The site on this ArsR family transcriptional regulator from the DPANN group poses a mixed chemical problem: aliphatic and aromatic side chains lie among glutamates, across both helices and loops. A binder must cover the nonpolar surface without depriving the neighbouring polar groups of water or a partner.

The target sequence is: MKSLFLKKQGTTPRNKVLDFLITYQELDYSLKEIAKLSGAGYSTIKILIKKLVKDRWVAPTRKISKIILYKLNVNNPEVKKFIEFYWEVIENEIQGREKVPVKDDFKSSSMKGLAVSAREV

The starting design is a 69-residue minibinder: NRVLKFLREGAKQLSEADQKYIEYLIEKAAERGFDEERLQRQVLNLIISGEIKSADDFKKYYEKMVASQ

A model of the two together, with the target as the first chain:
């Protein structure tokens, strides 16, 4: 099943890879893993990741045996702005699909906030 | 917190116990220095995409995250 970002912005190989790398920012992955988990073809991933590394959107992190691992370069200002856009797309799509909470900010305390979420109207 | 509300709405297909355990793991990750709001967004993505179908699925990712520190 596709993420809301891919549903809205399209399933191009670039979008598939960026959706995967943004979702799994905490870990690094091999090209083979990126291809398998993003759903893009391996030959396409090889070309795309090389370009993303050149553009400083992706960085190699470590080498295990002969396999290089890659990670999204979240320190790149372009990537930061793209991640902001990515989440704006997703959050807007969620708001358009779900019931609007009536009074989720009615109470100020965190325990009241948790209880309000459980009893939300 | 707006993201937490979205997480709970997106996680309706999970049991209440699974939802609470995921929230607990996110809180524990936050105590280790991970960004809580980013993790809430990540979990929401994973649930909507079907990558996570139970709290055990997220626990495996959580353990990898902690081990990478």

All structures and binding effects described here are computed, not measured. Each variant is built on the best design so far, called the reference, and compared with it. Mutations always refer to the binder, whose third helix supplies much of the initial interface.

F34V/R41V replaces a loop phenylalanine resting against target E26 and a helix 3 arginine that lies on target W87 and forms a salt bridge with target E91. The variant scores far below the reference. No reliable bound arrangement emerges, perhaps because valine is too short to fill either role, though the two effects cannot be separated.

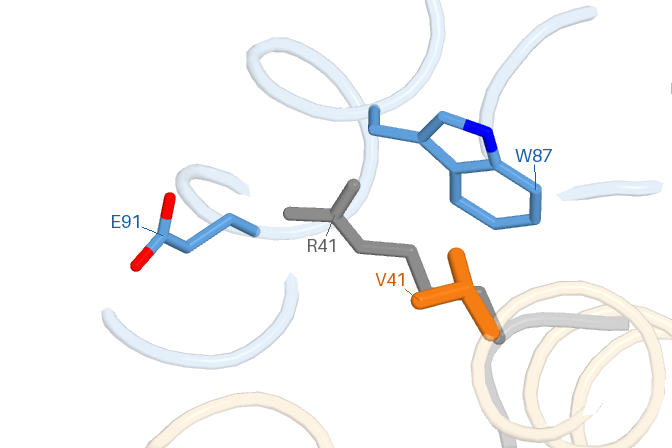
R41V beside target W87 and E91, with the old side chain gray, the new one orange and target residues blue. These views use one predicted model apiece and draw its polar contacts as dashes; a bond that most other predictions lack is treated as absent in the text.

In helix 4, Y61M exchanges a ring that contacts target Y24 and L27 for a flexible chain. The mutation is predicted to be tolerated, and the reference stands. Methionine finds no lasting contact, but gains elsewhere, including a hydrogen bond from binder E51 to target Y24, may offset the losses.

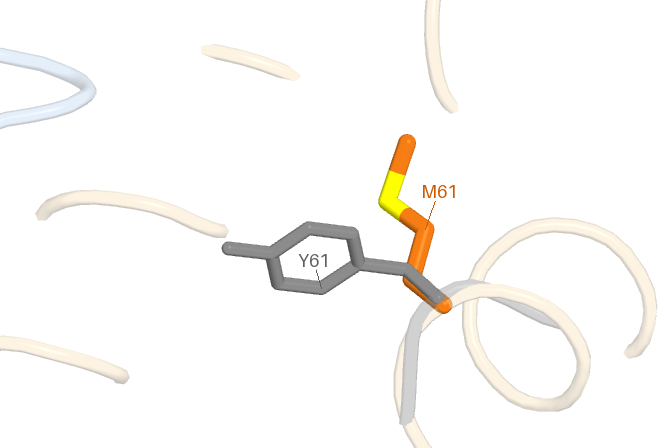
Y61M, with the old binder superimposed on the new pose.

K5R/E9D alters two helix 1 residues, a lysine with no persistent target contact and a glutamate near the like charge of target E98. The pair scores level with the reference and is not kept. Neither new residue engages the target, so aspartate may ease the repulsion without adding any attraction.

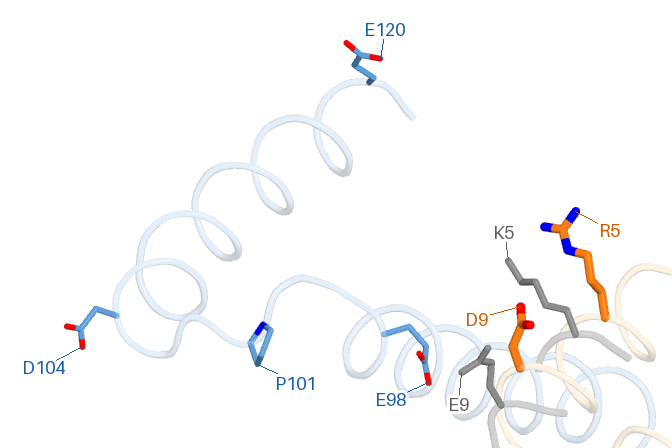
K5R and E9D, with target residues including E98 and P101.

K5R/E9Q repeats the mutation of that lysine and gives the glutamate facing target E98 a neutral amide. It comes out ahead in the prediction and becomes the reference. Binder Q9 now touches and hydrogen-bonds to target E98. Since K5R is common to both variants, the difference points to glutamine, which plausibly turns a repulsion into an attraction.

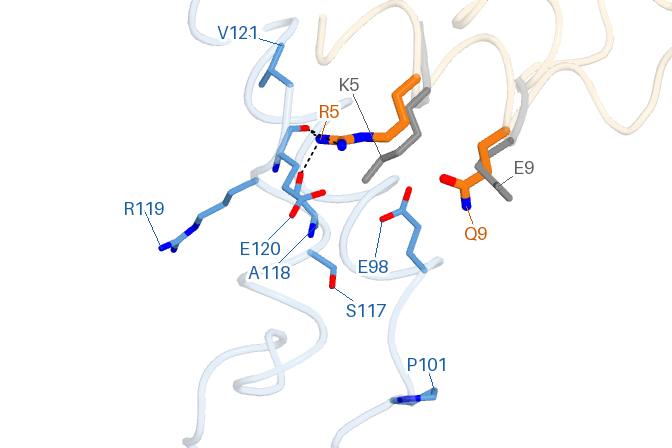
E9Q and K5R, with target residues including E98, P101 and E120.

S49D puts a carboxylate in helix 3, where serine grazes target M1, K2 and S3. This is predicted to be severely damaging. The binder can no longer be placed with confidence; one possibility is that stripping water from the charge costs more than the nearby target lysine repays.

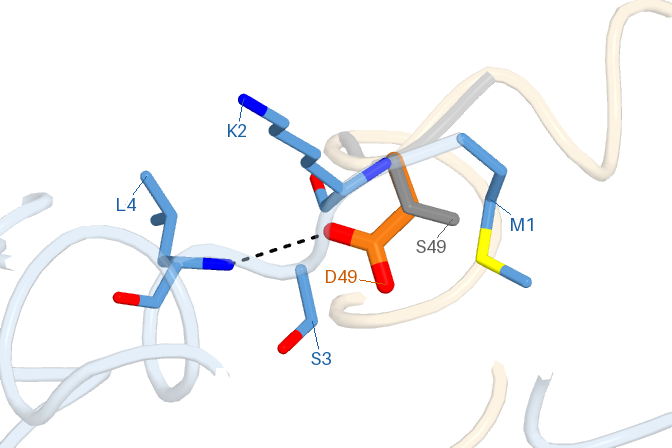
S49D beside target M1, K2, S3 and L4.

F34W/R41E/K53R/K64H changes the phenylalanine on target E26, the arginine on target W87 and E91, a loop lysine without a regular partner, and a helix 4 lysine on target L27. The combination falls far behind in the prediction, with no dependable pose. A glutamate facing target E91 is a reasonable suspect, but any of the four could contribute.

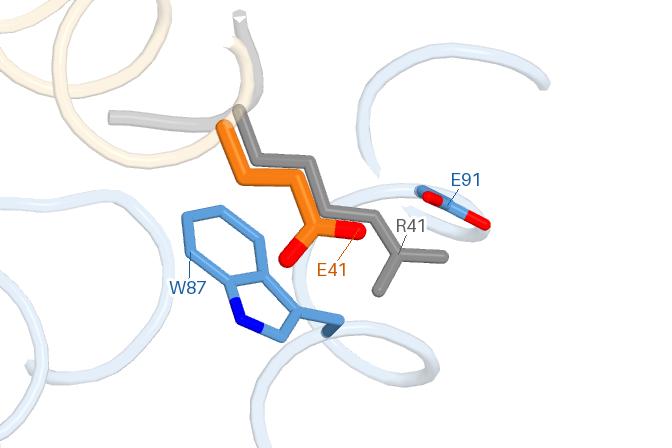
R41E near target W87 and E91, with the variant overlaid on the earlier design's pose.

F34V/R41N shortens the residue against target E26 and substitutes a small amide for the arginine spanning target W87 and E91. It scores far below the reference, and the modelled complex is uncertain. Polarity at binder position 41 appears insufficient, at least alongside F34V.

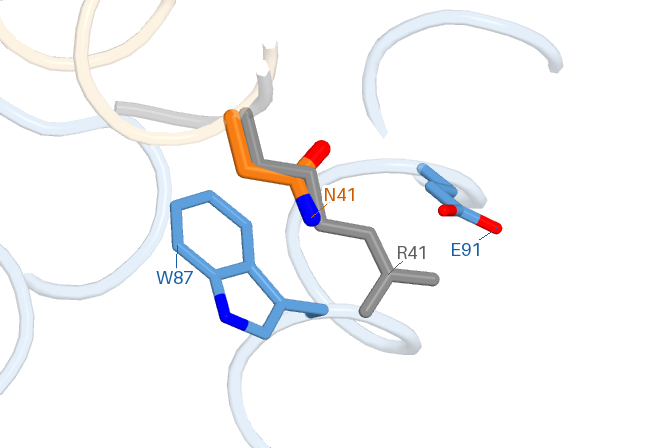
R41N with target W87 and E91.

F6I/Q9L/R41Y/S49N involves helices 1 and 3. Beforehand, the phenylalanine lies against target E91 and I94, the glutamine bonds to target E98, the arginine meets target W87 and E91, and the serine brushes the target's N-terminus. The set is predicted to be advantageous, and all four mutations are carried forward. In a shifted pose, binder Y41 covers target W87 and E91 and hydrogen-bonds to the latter, while binder I6 meets target E91 and Q95. The new leucine and asparagine make only glancing contact. Tyrosine seems to reproduce arginine's combination of broad surface and hydrogen-bond donor, although no single mutation can be credited.

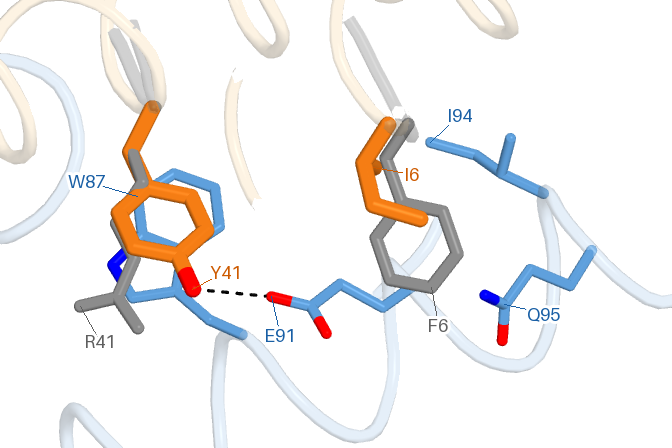
F6I and R41Y with target W87, E91, I94 and Q95, the old binder overlaid on the new pose.

Q13H changes a loop residue that has no stable contact with the target. The prediction is essentially unchanged, as is the reference. Histidine also finds no partner, which probably explains the indifference.

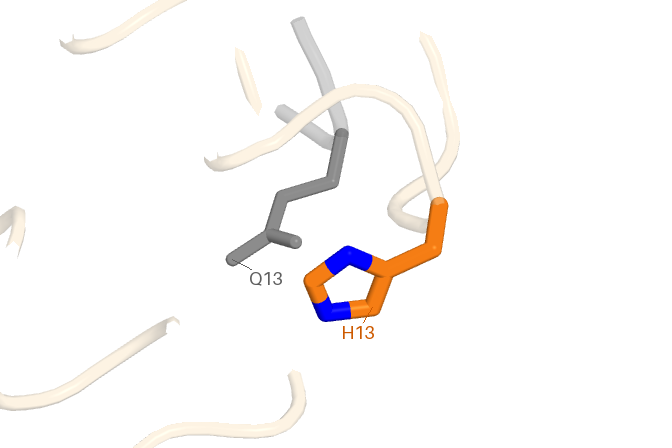
Q13H in the binder.

N45Q/G50Q lengthens a helix 3 asparagine that hydrogen-bonds to target T23 and Y86 and leans on target W87, and adds a side chain to a noncontacting loop glycine. The variant comes out far behind in the prediction, without a credible pose. An extra methylene could misalign the amide, or the loop may need glycine's backbone freedom.

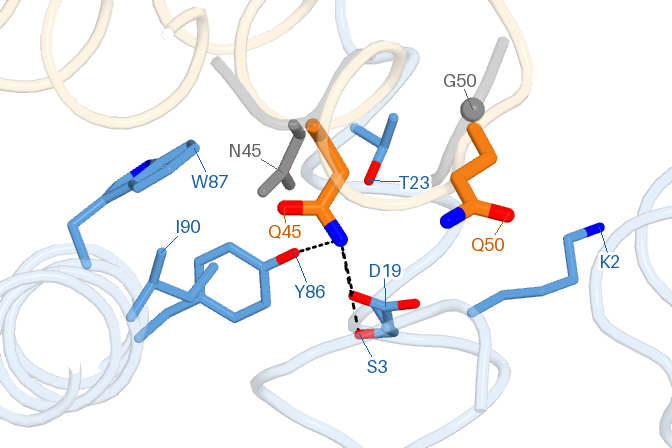
N45Q and G50Q, with target residues including T23, Y86 and W87.

M65I replaces a helix 4 methionine that, in the current reference, no longer holds a target contact. It scores above the reference and is retained. Isoleucine settles against target E26 and L27, suggesting that a less flexible, branched chain presents nonpolar surface to this loop more consistently.

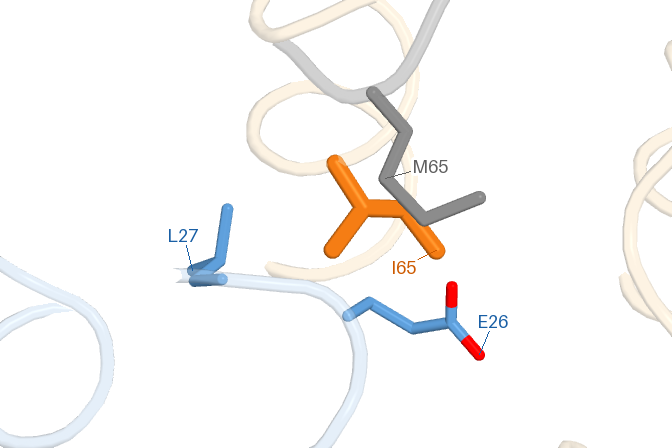
M65I with target E26 and L27.

I48V trims one carbon from a helix 3 residue resting on target L4. The prediction puts it ahead, making it the new reference. Valine contacts both L4 and I94 of the target, and binder N49 gains a hydrogen bond to the target L4 backbone. The smaller side chain may let the helix seat more closely.

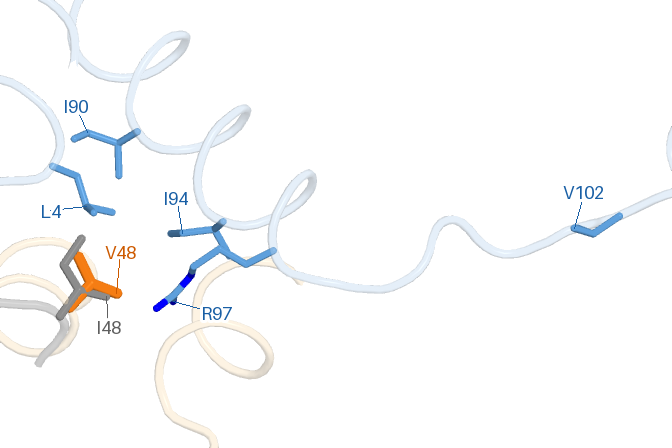
I48V among target residues including L4, I90 and I94.

L39H/N49A alters a helix 3 leucine that skims target E26 and the asparagine that touches target S3 and bonds to the target L4 backbone. Together they are predicted to be strongly damaging, leaving the pose unresolved. Alanine cannot supply that side-chain hydrogen bond, and histidine may disturb packing within the binder; neither is tested alone.

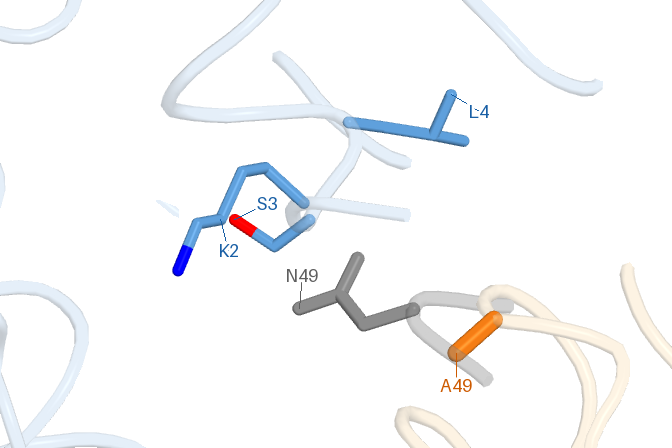
N49A beside target K2, S3 and L4.

G10A/K59L changes a helix 1 glycine in marginal contact with target I94 and a helix 4 lysine that does not engage the target. It scores far below the reference. Neither new residue makes a sustained contact, but the pose moves and binder Q42 loses its hydrogen bond to target E26, suggesting an indirect effect.

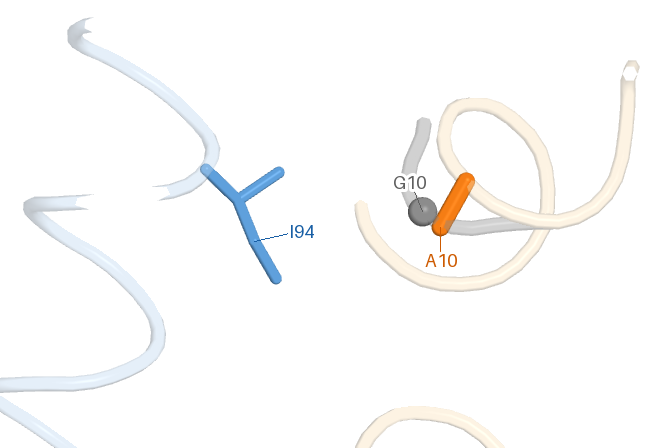
G10A with target I94.

K59L alone tests the same noncontacting lysine. It comes out behind in the prediction, though less severely than the pair. Leucine gains no target partner, and binder Y61 loses touch with target L27. The contacts do not reveal how the two events are linked.

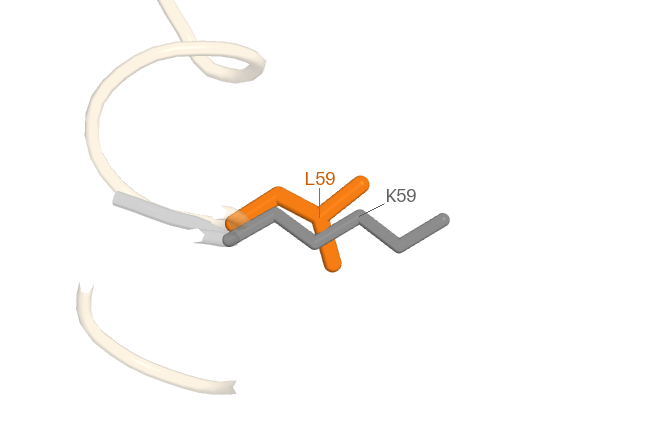
K59L in the binder.

Y61V puts a short, branched residue in place of the ring lying on target Y24 and L27. The predicted damage is large. Valine has no consistent target contact, and binder F34, Q42 and I65 all lose interactions with target E26. Methionine, tolerated in an earlier background, also lacks direct contacts, so the problem may be valine's smaller volume or poorer fit to a helix.

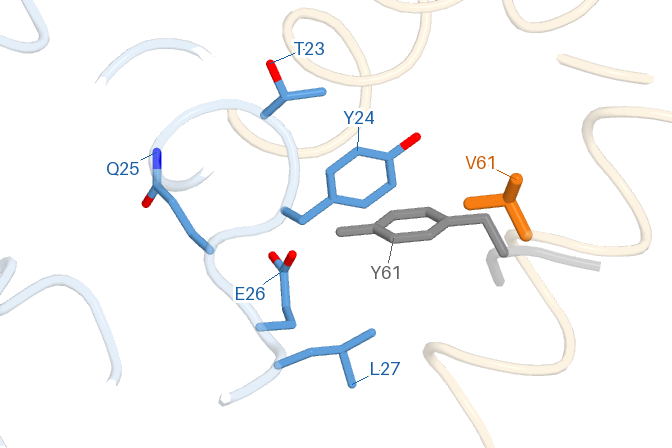
Y61V with target T23, Y24, Q25, E26 and L27.

V3A/G10A/S68A introduces alanine at a noncontacting helix 1 valine, the glycine near target I94, and a helix 4 serine at the fringe of target E26 and L27. This variant scores far below the reference. Of the alanines, only A68 brushes the target, at L27. The pose shifts, and binder R2 gains a salt bridge to target E88 while binder Q42 loses its bond to target E26. Altered packing within the binder is a possible cause.

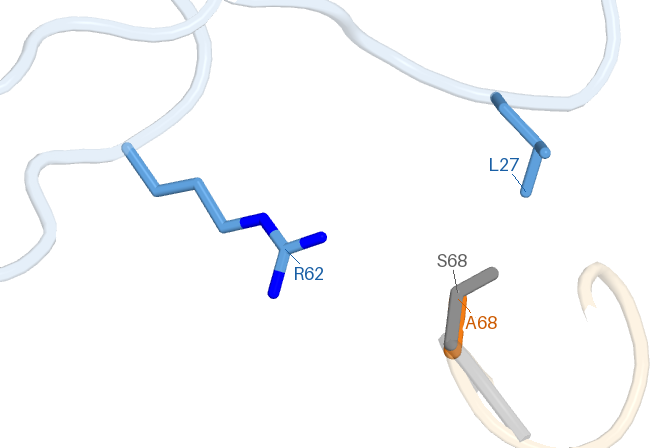
S68A with target L27 and R62, the old binder superimposed on the new pose.

G10A/S54N/F58A combines the glycine mutation near target I94 with changes to a loop serine and a helix 4 phenylalanine, neither in regular contact with the target. It is predicted to be advantageous and is adopted. Binder A10 only grazes target I94, the other two remain unengaged, and binder N49 loses its bond to target L4, so the contacts do not explain the gain. G10A is evidently not harmful in every combination.

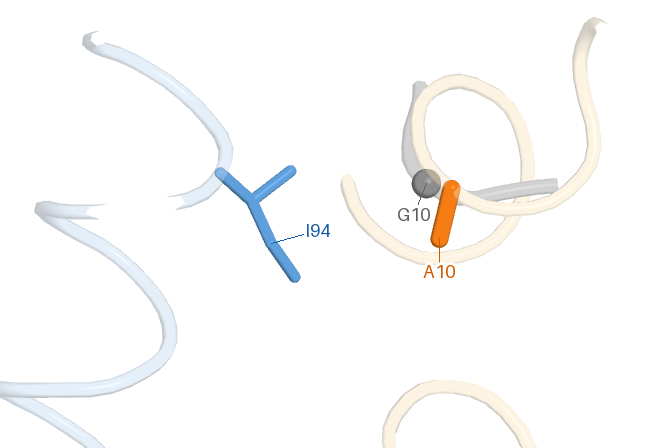
G10A near target I94.

This variant is the best overall, scoring far above the starting design with a confidently predicted interface. It carries K5R/F6I/E9L/G10A/R41Y/I48V/S49N/S54N/F58A/M65I.

Its sequence is: NRVLRILRLAAKQLSEADQKYIEYLIEKAAERGFDEERLQYQVLNLIVNGEIKNADDAKKYYEKIVASQ

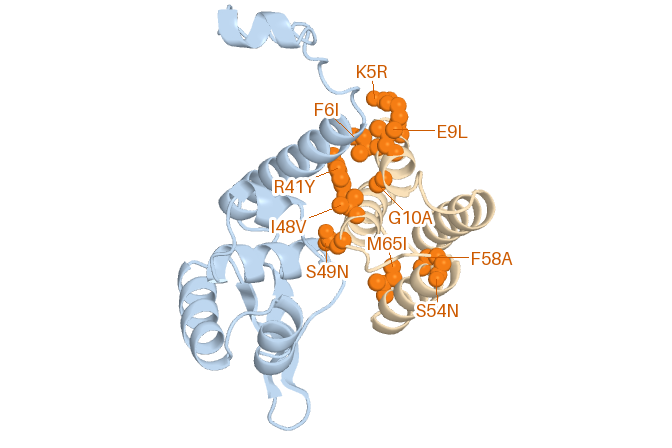
The final complex, with the target pale blue, the binder pale orange and side chains that differ from the start as orange spheres.

The predictions favor an interface carried by binder helix 3. Position 41 suits a large hydrogen-bond donor, such as tyrosine, that covers target W87 and reaches target E91. Asparagine at 45 bridges target T23 and Y86, and a compact valine at 48 fits against target L4 and I94. On the target's loop, E26 takes polar partners from binder R38 and Q42, while binder F34 and I65 supply nonpolar surface. In helix 1, the favored designs have a hydrophobic residue at 6 and an uncharged one at 9, facing target E98.

The predictions argue against aspartate at binder position 49, valine at 61 and leucine at 59. With less certainty, because the mutations occur in combinations, they also disfavor small or acidic residues at 41, a longer amide at 45, and changes that break the hydrogen bond between binder Q42 and target E26.